Q: Which residue stands out at this site?

A: A target aspartate, held by arginines of the starting nanobody while a serine bonds to its backbone. The target is a bacterial polymerase nucleotidyl transferase domain-containing protein.

Q: Here is the target sequence: MNIEELKPQIIERLKFLQPDKIILFGSYAYGTPTKESDIDLFLIKNSNIENIRELKVQAKLKLRDLISKYKIGFDILISSEDFVNSREDYFYKIDILQNGKVIYE

And the starting nanobody: QVQLQESGGGLVQAGGSLRLSCTTSGFTFSDYSGSWFRQAPGEEREFVGRITIGGDFTRYADSVKGRFTISRDNAKNTFYLQMNSLKTEDTAVYYCAAGLMSGRYDYWGQGTQVTVSS

Predicted structure:
């Protein structure tokens, strides 16, 4: 599976959520992906996030054809930029902000 | 305080079934993926399977594929491992783990023993 081929297809399907950024993180961004690796995505969305659970459901429905075609899963997290910037833990500071790859803004 | 606690282990005859539960607290469960591992005495800890944050995709080690099923219930903050068609080689301590991305296991349970007798 070629992540560079998949990125534009991910972006195309997720733009309907009007995210402010889409960030790729984990093994496909800065690690060594294996055949057992899933794609890790963090969406920055600064408005209309009181329904994060519903936004995640919508995102995964839009990605279902890619899941079927490539036999790969998507981990999708969604938060505001203010929340992410306020965090001091390793995940938000290093995995997302420092090492994550912005693929859409 | 983060806690993961496995339950449901025990002694079962080969060919039988068990369902393990991993109840969690102290973190936003819906942001975490779940994984199951197992370790037999004198062996390395072995990946069993994983469920994505959204719960819509699962993957399994080849040794358990078709016999084990992972699920999650976000209302109960619980991951599950349904084990069917058990074999004696499935005997191990089973651990659940939670993480924010694949390959990262931030929190671990204490384990529950599964013993499969012939």
């Amino acid at each position: 599976m070629n992540i560079e081929e998949l990125k534009p297809q991910i972006i195309e399907r997720l733009k309907f959520l009007q995210p402010d950024k889409i960030i790729l993180f984990g093994s496909y961004a800065y690690g060594t992906p294996t055949k057992e690796s899933d794609i890790d995505l963090f969406l920055i969305k600064n408005s209309n996030i009181e329904n994060i659970r519903e936004l995640k459901v919508q995102a995964k429905l839009k990605l279902r054809d890619l899941i079927s075609k490539y036999k790969i899963g998507f981990d999708i997290l969604i938060s505001s930029e203010d929340f992410v910037n306020s965090r001091e833990d390793y995940f938000y500071k290093i995995d997302i902000l420092q090492n994550g790859k912005v693929i859409y803004e | 305080q983060v806690q993961l606690q496995e339950s449901g282990g025990g002694l079962v005859q080969a060919g039988g079934s068990l369902r393990l539960s991993c109840t969690t607290s102290g973190f936003t469960f819906s942001d975490y993926s779940g994984s199951w591992f197992r370790q037999a005495p004198g062996e390395e800890r072995e990946f069993v399977g994983r469920i994505t944050i959204g719960g819509d995709f699962t993957r399994y080690a080849d040794s358990v594929k078709g016999r084990f099923t992972i699920s999650r219930d976000n209302a109960k903050n619980t991951f599950y491992l349904q084990m069917n068609s058990l074999k004696t080689e499935d005997t191990a301590v089973y651990y659940c783990a939670a993480g924010l991305m694949s390959g990262r296991y931030d929190y671990w349970g204490q384990g529950t023993q599964v013993t499969v007798s012939s």

Numbering runs sequentially along each chain. How should I read your answers?

A: Structures and outcomes alike are model predictions, so experiments might show something different. Each step changes the template, the best nanobody so far, and only improvements carry forward.

Q: Binder Ile53, in CDR2, rests on target Asp75 and Leu77, with a backbone hydrogen bond to Asp75. Does I53R tighten or loosen binding?

A: It loosens it greatly, by the prediction. No reliable pose emerges, but a long, charged side chain probably suits the spot beside Leu77 poorly.

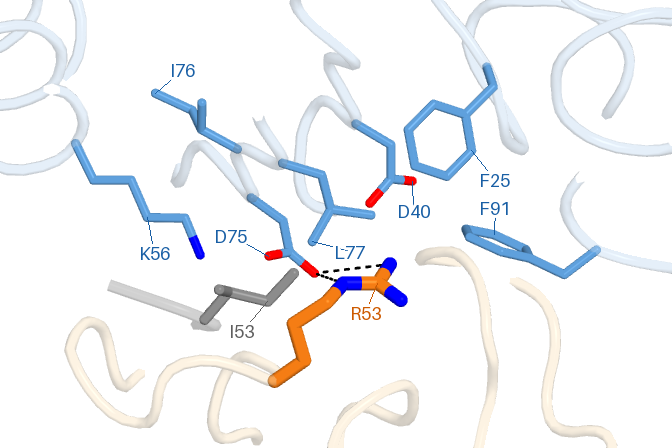
I53R is shown near target Asp75 and Leu77, with the old side chain gray, the new one orange and target residues blue. Only one of the repeated predictions is pictured each time, with dashes for its possible hydrogen bonds; the text follows the consensus of the predictions, so the two can differ.

Q: Binder Thr52 lies against target Asp75. Would T52N bind better or worse than the template?

A: Far worse, as modelled. Its placement is uncertain; perhaps the position needs threonine's compact, branched shape.

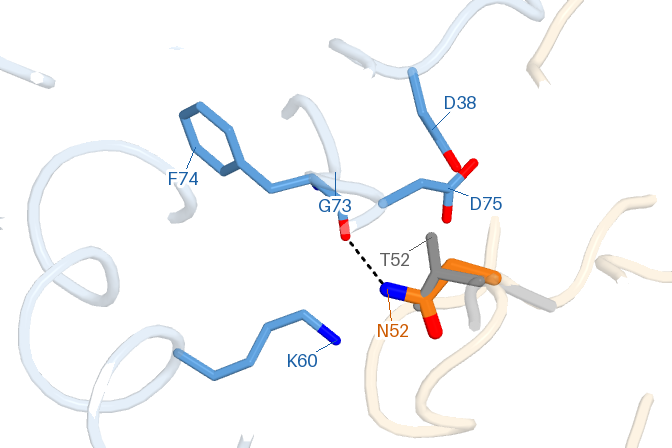
T52N is shown with target Asp38, Gly73 and Asp75.

Q: Does T52Y, at that same contact with Asp75, enhance affinity?

A: No, predicted affinity is sharply diminished. There are no dependable contacts to read, but a bulky ring may not fit where threonine does.

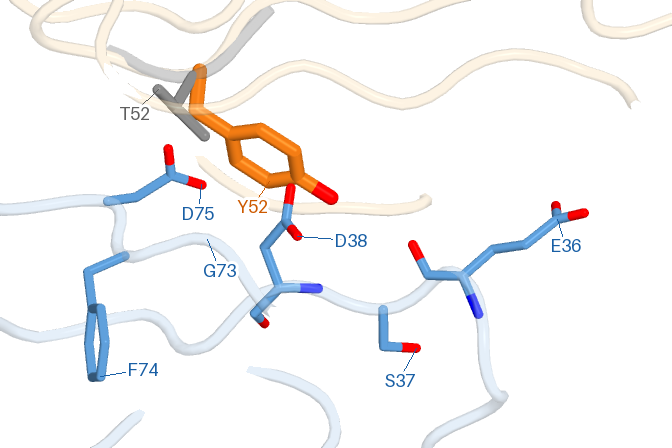
T52Y is laid onto the earlier design's pose, near target Asp38 and Asp75.

Q: Binder Ser30, in CDR1, just grazes target Lys56. Is S30D harmful or helpful to the complex?

A: Helpful, the model says, and it joins the template. Asp30 forms a salt bridge with target Arg53, so the gain likely comes from placing negative charge beside a basic stretch of helix.

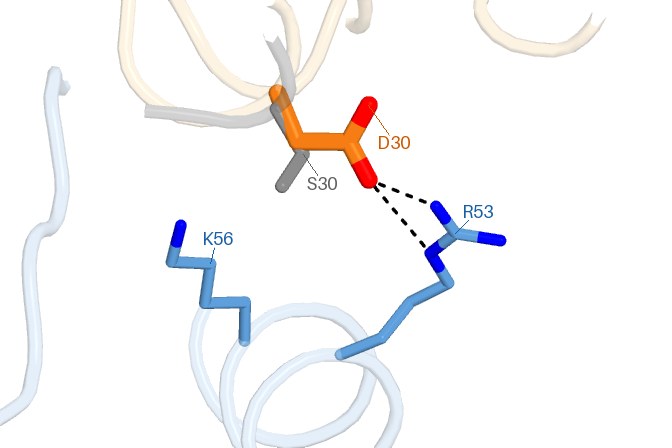
S30D is shown with target Arg53 and Lys56.

Q: Suppose I53Y were built, replacing the isoleucine on target Asp75 and Leu77. Would it beat the new template?

A: Probably not; it is expected to fall far short. It finds no convincing pose, and tyrosine, like arginine, may be too large here.

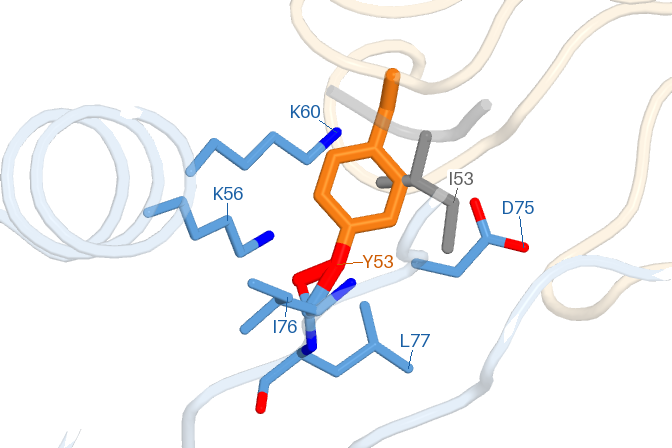
I53Y is shown with target Asp75, Ile76 and Leu77.

Q: Binder Phe57, in CDR2, lies across target Asp38, Ile67, Lys71, Ile72 and Gly73. With F57D, is binding tighter or looser?

A: Much looser, as computed. The arrangement is unresolved, but aspartate presumably sacrifices broad nonpolar contact and brings like charge near Asp38.

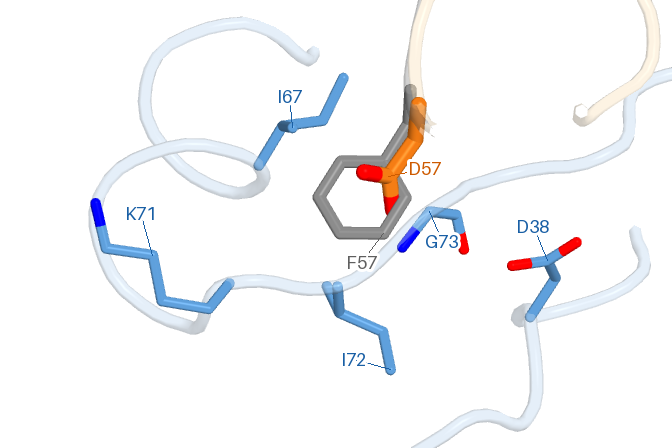
F57D is shown with target Asp38, Ile67 and Ile72.

Q: Binder Arg59, also in CDR2, pairs with target Asp38, touches Lys35 and Glu36, and hydrogen-bonds to the Lys35 and Ser37 backbones. Would R59E bind better or worse?

A: Much worse, in the prediction. No trustworthy pose results, though glutamate would plausibly be repelled by this acidic loop.

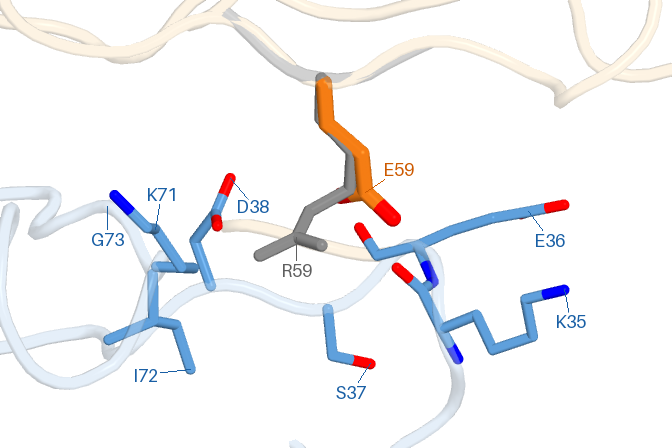
R59E is laid onto the earlier design's pose, near target Glu36 and Asp38.

Q: Binder Ser102, in CDR3, nestles against target Ser37 and Asp38, hydrogen-bonding to Asp40 and the Asp38 backbone. Does S102A improve affinity?

A: No, computed affinity drops steeply. The model cannot place the variant with confidence; losing the hydroxyl that bonds to the target is the likely cause.

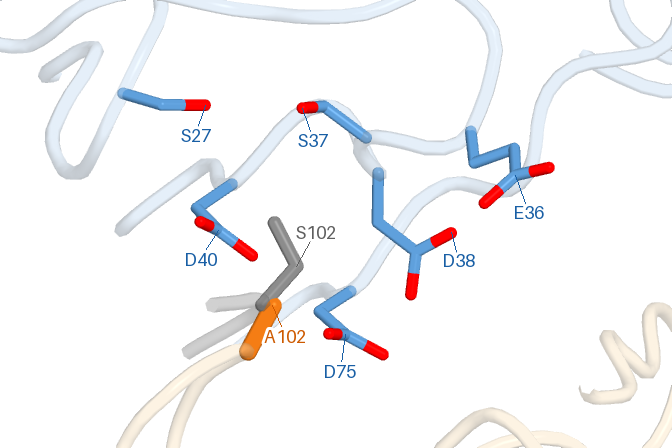
S102A is shown with target Ser37, Asp38 and Asp40.

Q: Binder Leu100, in CDR3, leans on target Phe91. Does L100V harm or help?

A: It is predicted to do considerable harm. Valine still meets Phe91, while binder Arg59 loses its bond to the target Ser37 backbone. Shorter reach may matter, but the contacts hardly explain so large a drop.

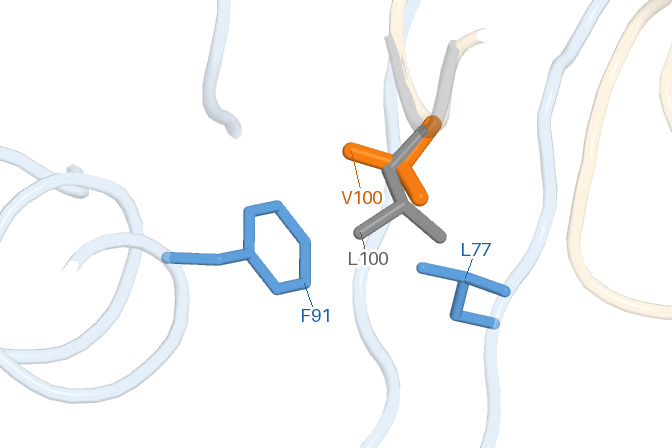
L100V is shown with target Leu77 and Phe91.

Q: Binder Ser33, in CDR1, only brushes target Asp75. If built, would S33T outdo the template?

A: Probably not; its predicted binding is far weaker. Threonine also just brushes Asp75, and binder Met101 loses contact with target Asp95. The added methyl might disturb CDR3, but the cause is unclear.

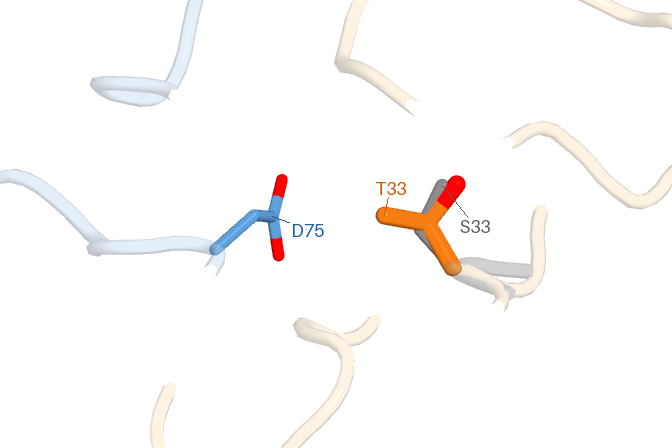
S33T is shown with target Asp75.

Q: S102H replaces the serine bonded to target Asp38 and Asp40. Does binding tighten or loosen?

A: It loosens severely in the model, with no settled pose. Alongside the alanine result, this suggests the position needs both small size and a hydroxyl.

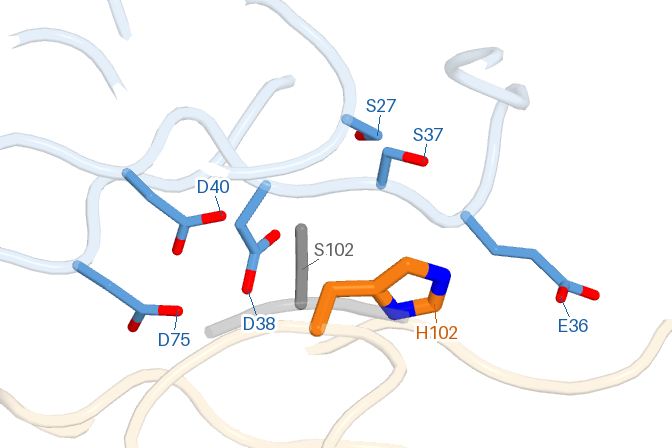
S102H is shown with target Ser37, Asp38 and Asp40.

Q: Would L100R, replacing the leucine on target Phe91, bind better or worse?

A: Better, as predicted, so the template becomes S30D+L100R. Arg100 keeps the Phe91 contact and adds a salt bridge to target Asp89. Its long stem probably stands in for leucine while its tip reaches the acid.

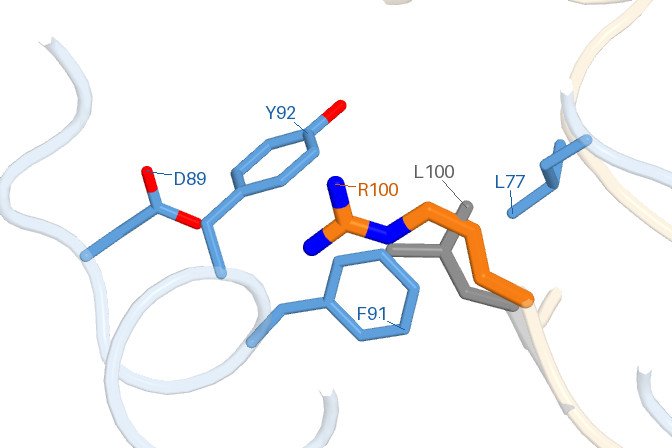
L100R is shown with target Asp89 and Phe91.

Q: Binder Arg59 now bonds to the backbones of target Lys35 and Glu36, still pairing with Asp38. Does R59Y enhance affinity?

A: No, modelled affinity is greatly diminished. Tyrosine touches Glu36 and hydrogen-bonds to Asp38 and the target Ser37 and Gly73 backbones. However, the salt bridge goes, and binder Ser102 loses its packing against Asp38. Neutral hydrogen bonds apparently cannot replace the positive charge.

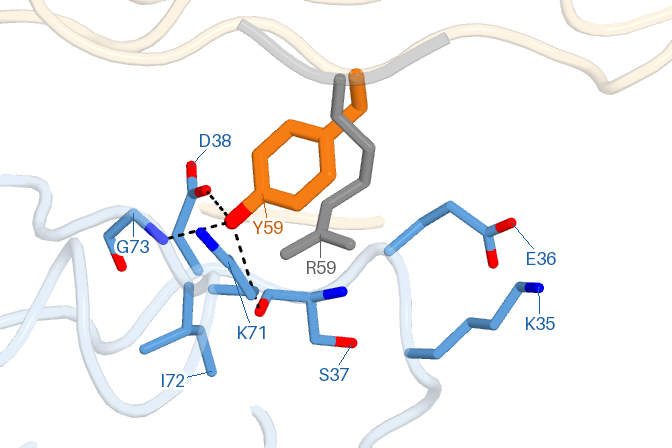
R59Y is shown with target Glu36, Ser37, Asp38 and Gly73.

Q: Binder Met101 sits against target Phe25, Asp40 and Asp95. Is M101H harmful or helpful?

A: Very harmful, by the prediction. Histidine touches target Phe25, Gly26 and Asp40 but misses Asp95. Binder Arg100 gains contact with target Leu77, yet binder Ser102 loses its packing on target Asp38 and its backbone bond to Asp40. A rigid ring may unsettle a loop that accommodates flexible methionine.

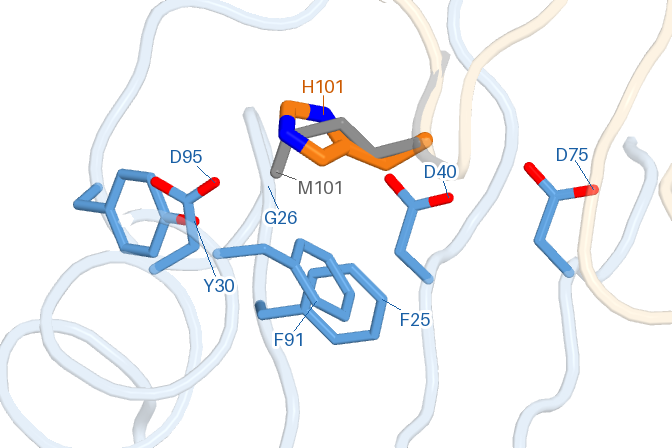
M101H is shown with target Phe25, Gly26, Asp40 and Asp95.

Q: Binder Phe57 currently covers target Ile67, Lys71, Ile72 and Gly73. Assuming F57N were made, would it beat the template?

A: Probably not; it is expected to trail badly. Asparagine retains only Gly73, and binder Arg100 loses its salt bridge to target Asp89. A small polar group seems unable to cover this patch.

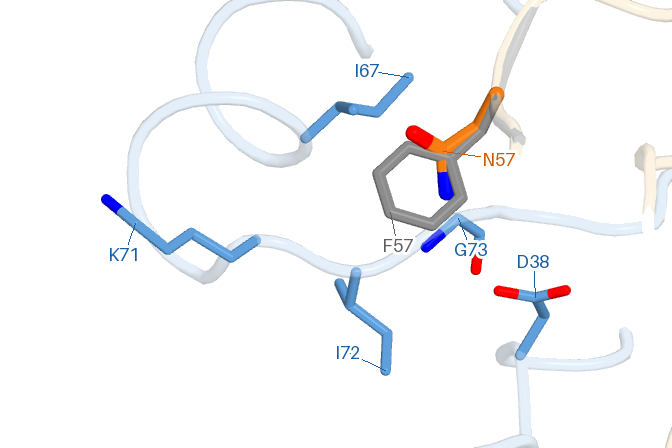
F57N is shown with target Ile67, Ile72 and Gly73.

Q: Binder Ile53 still rests on target Asp75 and Leu77. With Arg100 now in the template, does I53Y tighten or loosen binding?

A: Predicted binding again loosens greatly. Tyrosine touches target Asp75 and Ile76, giving up Leu77 and the backbone bond to Asp75. Binder Asp30, Thr52 and Met101 also lose contacts, suggesting the ring pushes the interface out of register.

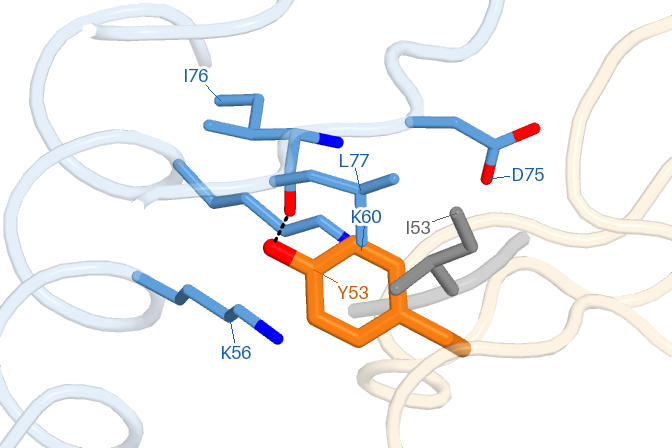
I53Y is shown with target Asp75, Ile76 and Leu77.

Q: Binder Arg50, in CDR2, forms salt bridges with target Asp38 and Asp75. Would R50H bind better or worse?

A: Worse, as computed. Histidine offers a hydrogen bond to Asp38 instead, and is probably too short and too weakly charged to span the acids. Binder Arg59 also loses its bond to target Lys35, and binder Met101 its contact with target Asp40.

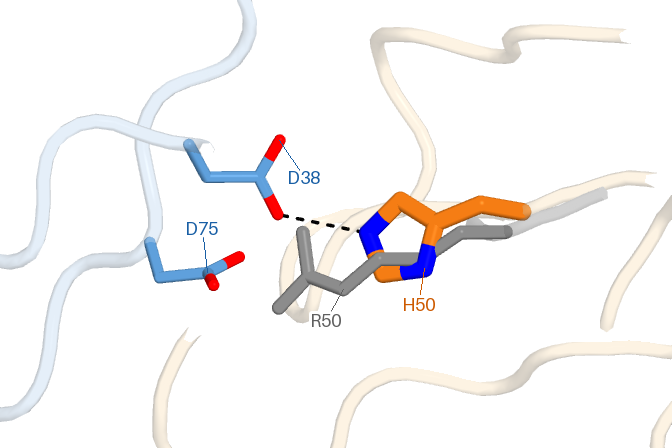
R50H is shown with target Asp38 and Asp75.

Q: Does F57Q, replacing the ring over target Ile67 and Lys71 through Gly73, raise affinity?

A: No, expected affinity is much lower. Glutamine touches Ile67 and Gly73 and hydrogen-bonds to the target Ile72 and Phe74 backbones. Binder Thr52 trades Gly73 for target Asp75, and binder Ser102 loses packing against target Asp38. Polar bonds appear a poor substitute for the aromatic surface.

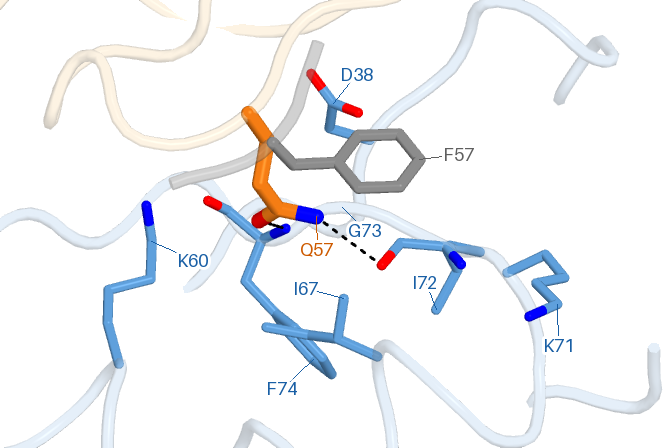
F57Q is shown with target Ile67, Ile72, Gly73 and Phe74.

Q: Which design comes out best overall?

A: S30D+L100R, predicted to bind far better than the starting nanobody, with moderate confidence in its modelled interface. Its sequence is: QVQLQESGGGLVQAGGSLRLSCTTSGFTFDDYSGSWFRQAPGEEREFVGRITIGGDFTRYADSVKGRFTISRDNAKNTFYLQMNSLKTEDTAVYYCAAGRMSGRYDYWGQGTQVTVSS

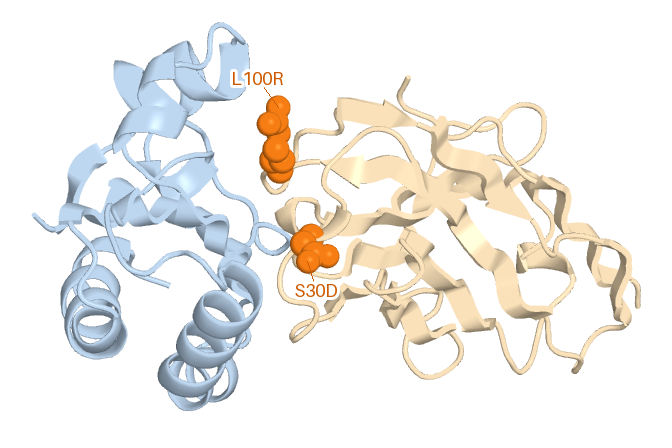
The whole final complex is shown with the target pale blue, the binder pale orange and the side chains changed by S30D+L100R as orange spheres.

Q: So what does this target want from a binder?

A: The predictions favor matched charges. Binder Arg50 and Arg59 engage target Asp38, with Arg50 also reaching target Asp75, while binder Arg100 and Arg104 pair with target Asp89 and Asp95. On the basic helix, target Arg53 and Lys56 take binder Asp30 and Asp31. Binder positions 31 and 104 are never varied, so their roles rest on contacts alone.

They also favor close fit from the binder: compact, branched Thr52 and Ile53, aromatic Phe57 over the patch around target Ile67, flexible Met101 against target Phe25, and small serines at 33 and 102, the latter bonding to target Asp38 and Asp40. They argue against added bulk at 33, 52, 53 or 102, polar replacements at 57, a shorter side chain at 100, histidine at 101, losing the hydroxyl at 102, and giving up positive charge at 50 or 59, even in exchange for new hydrogen bonds.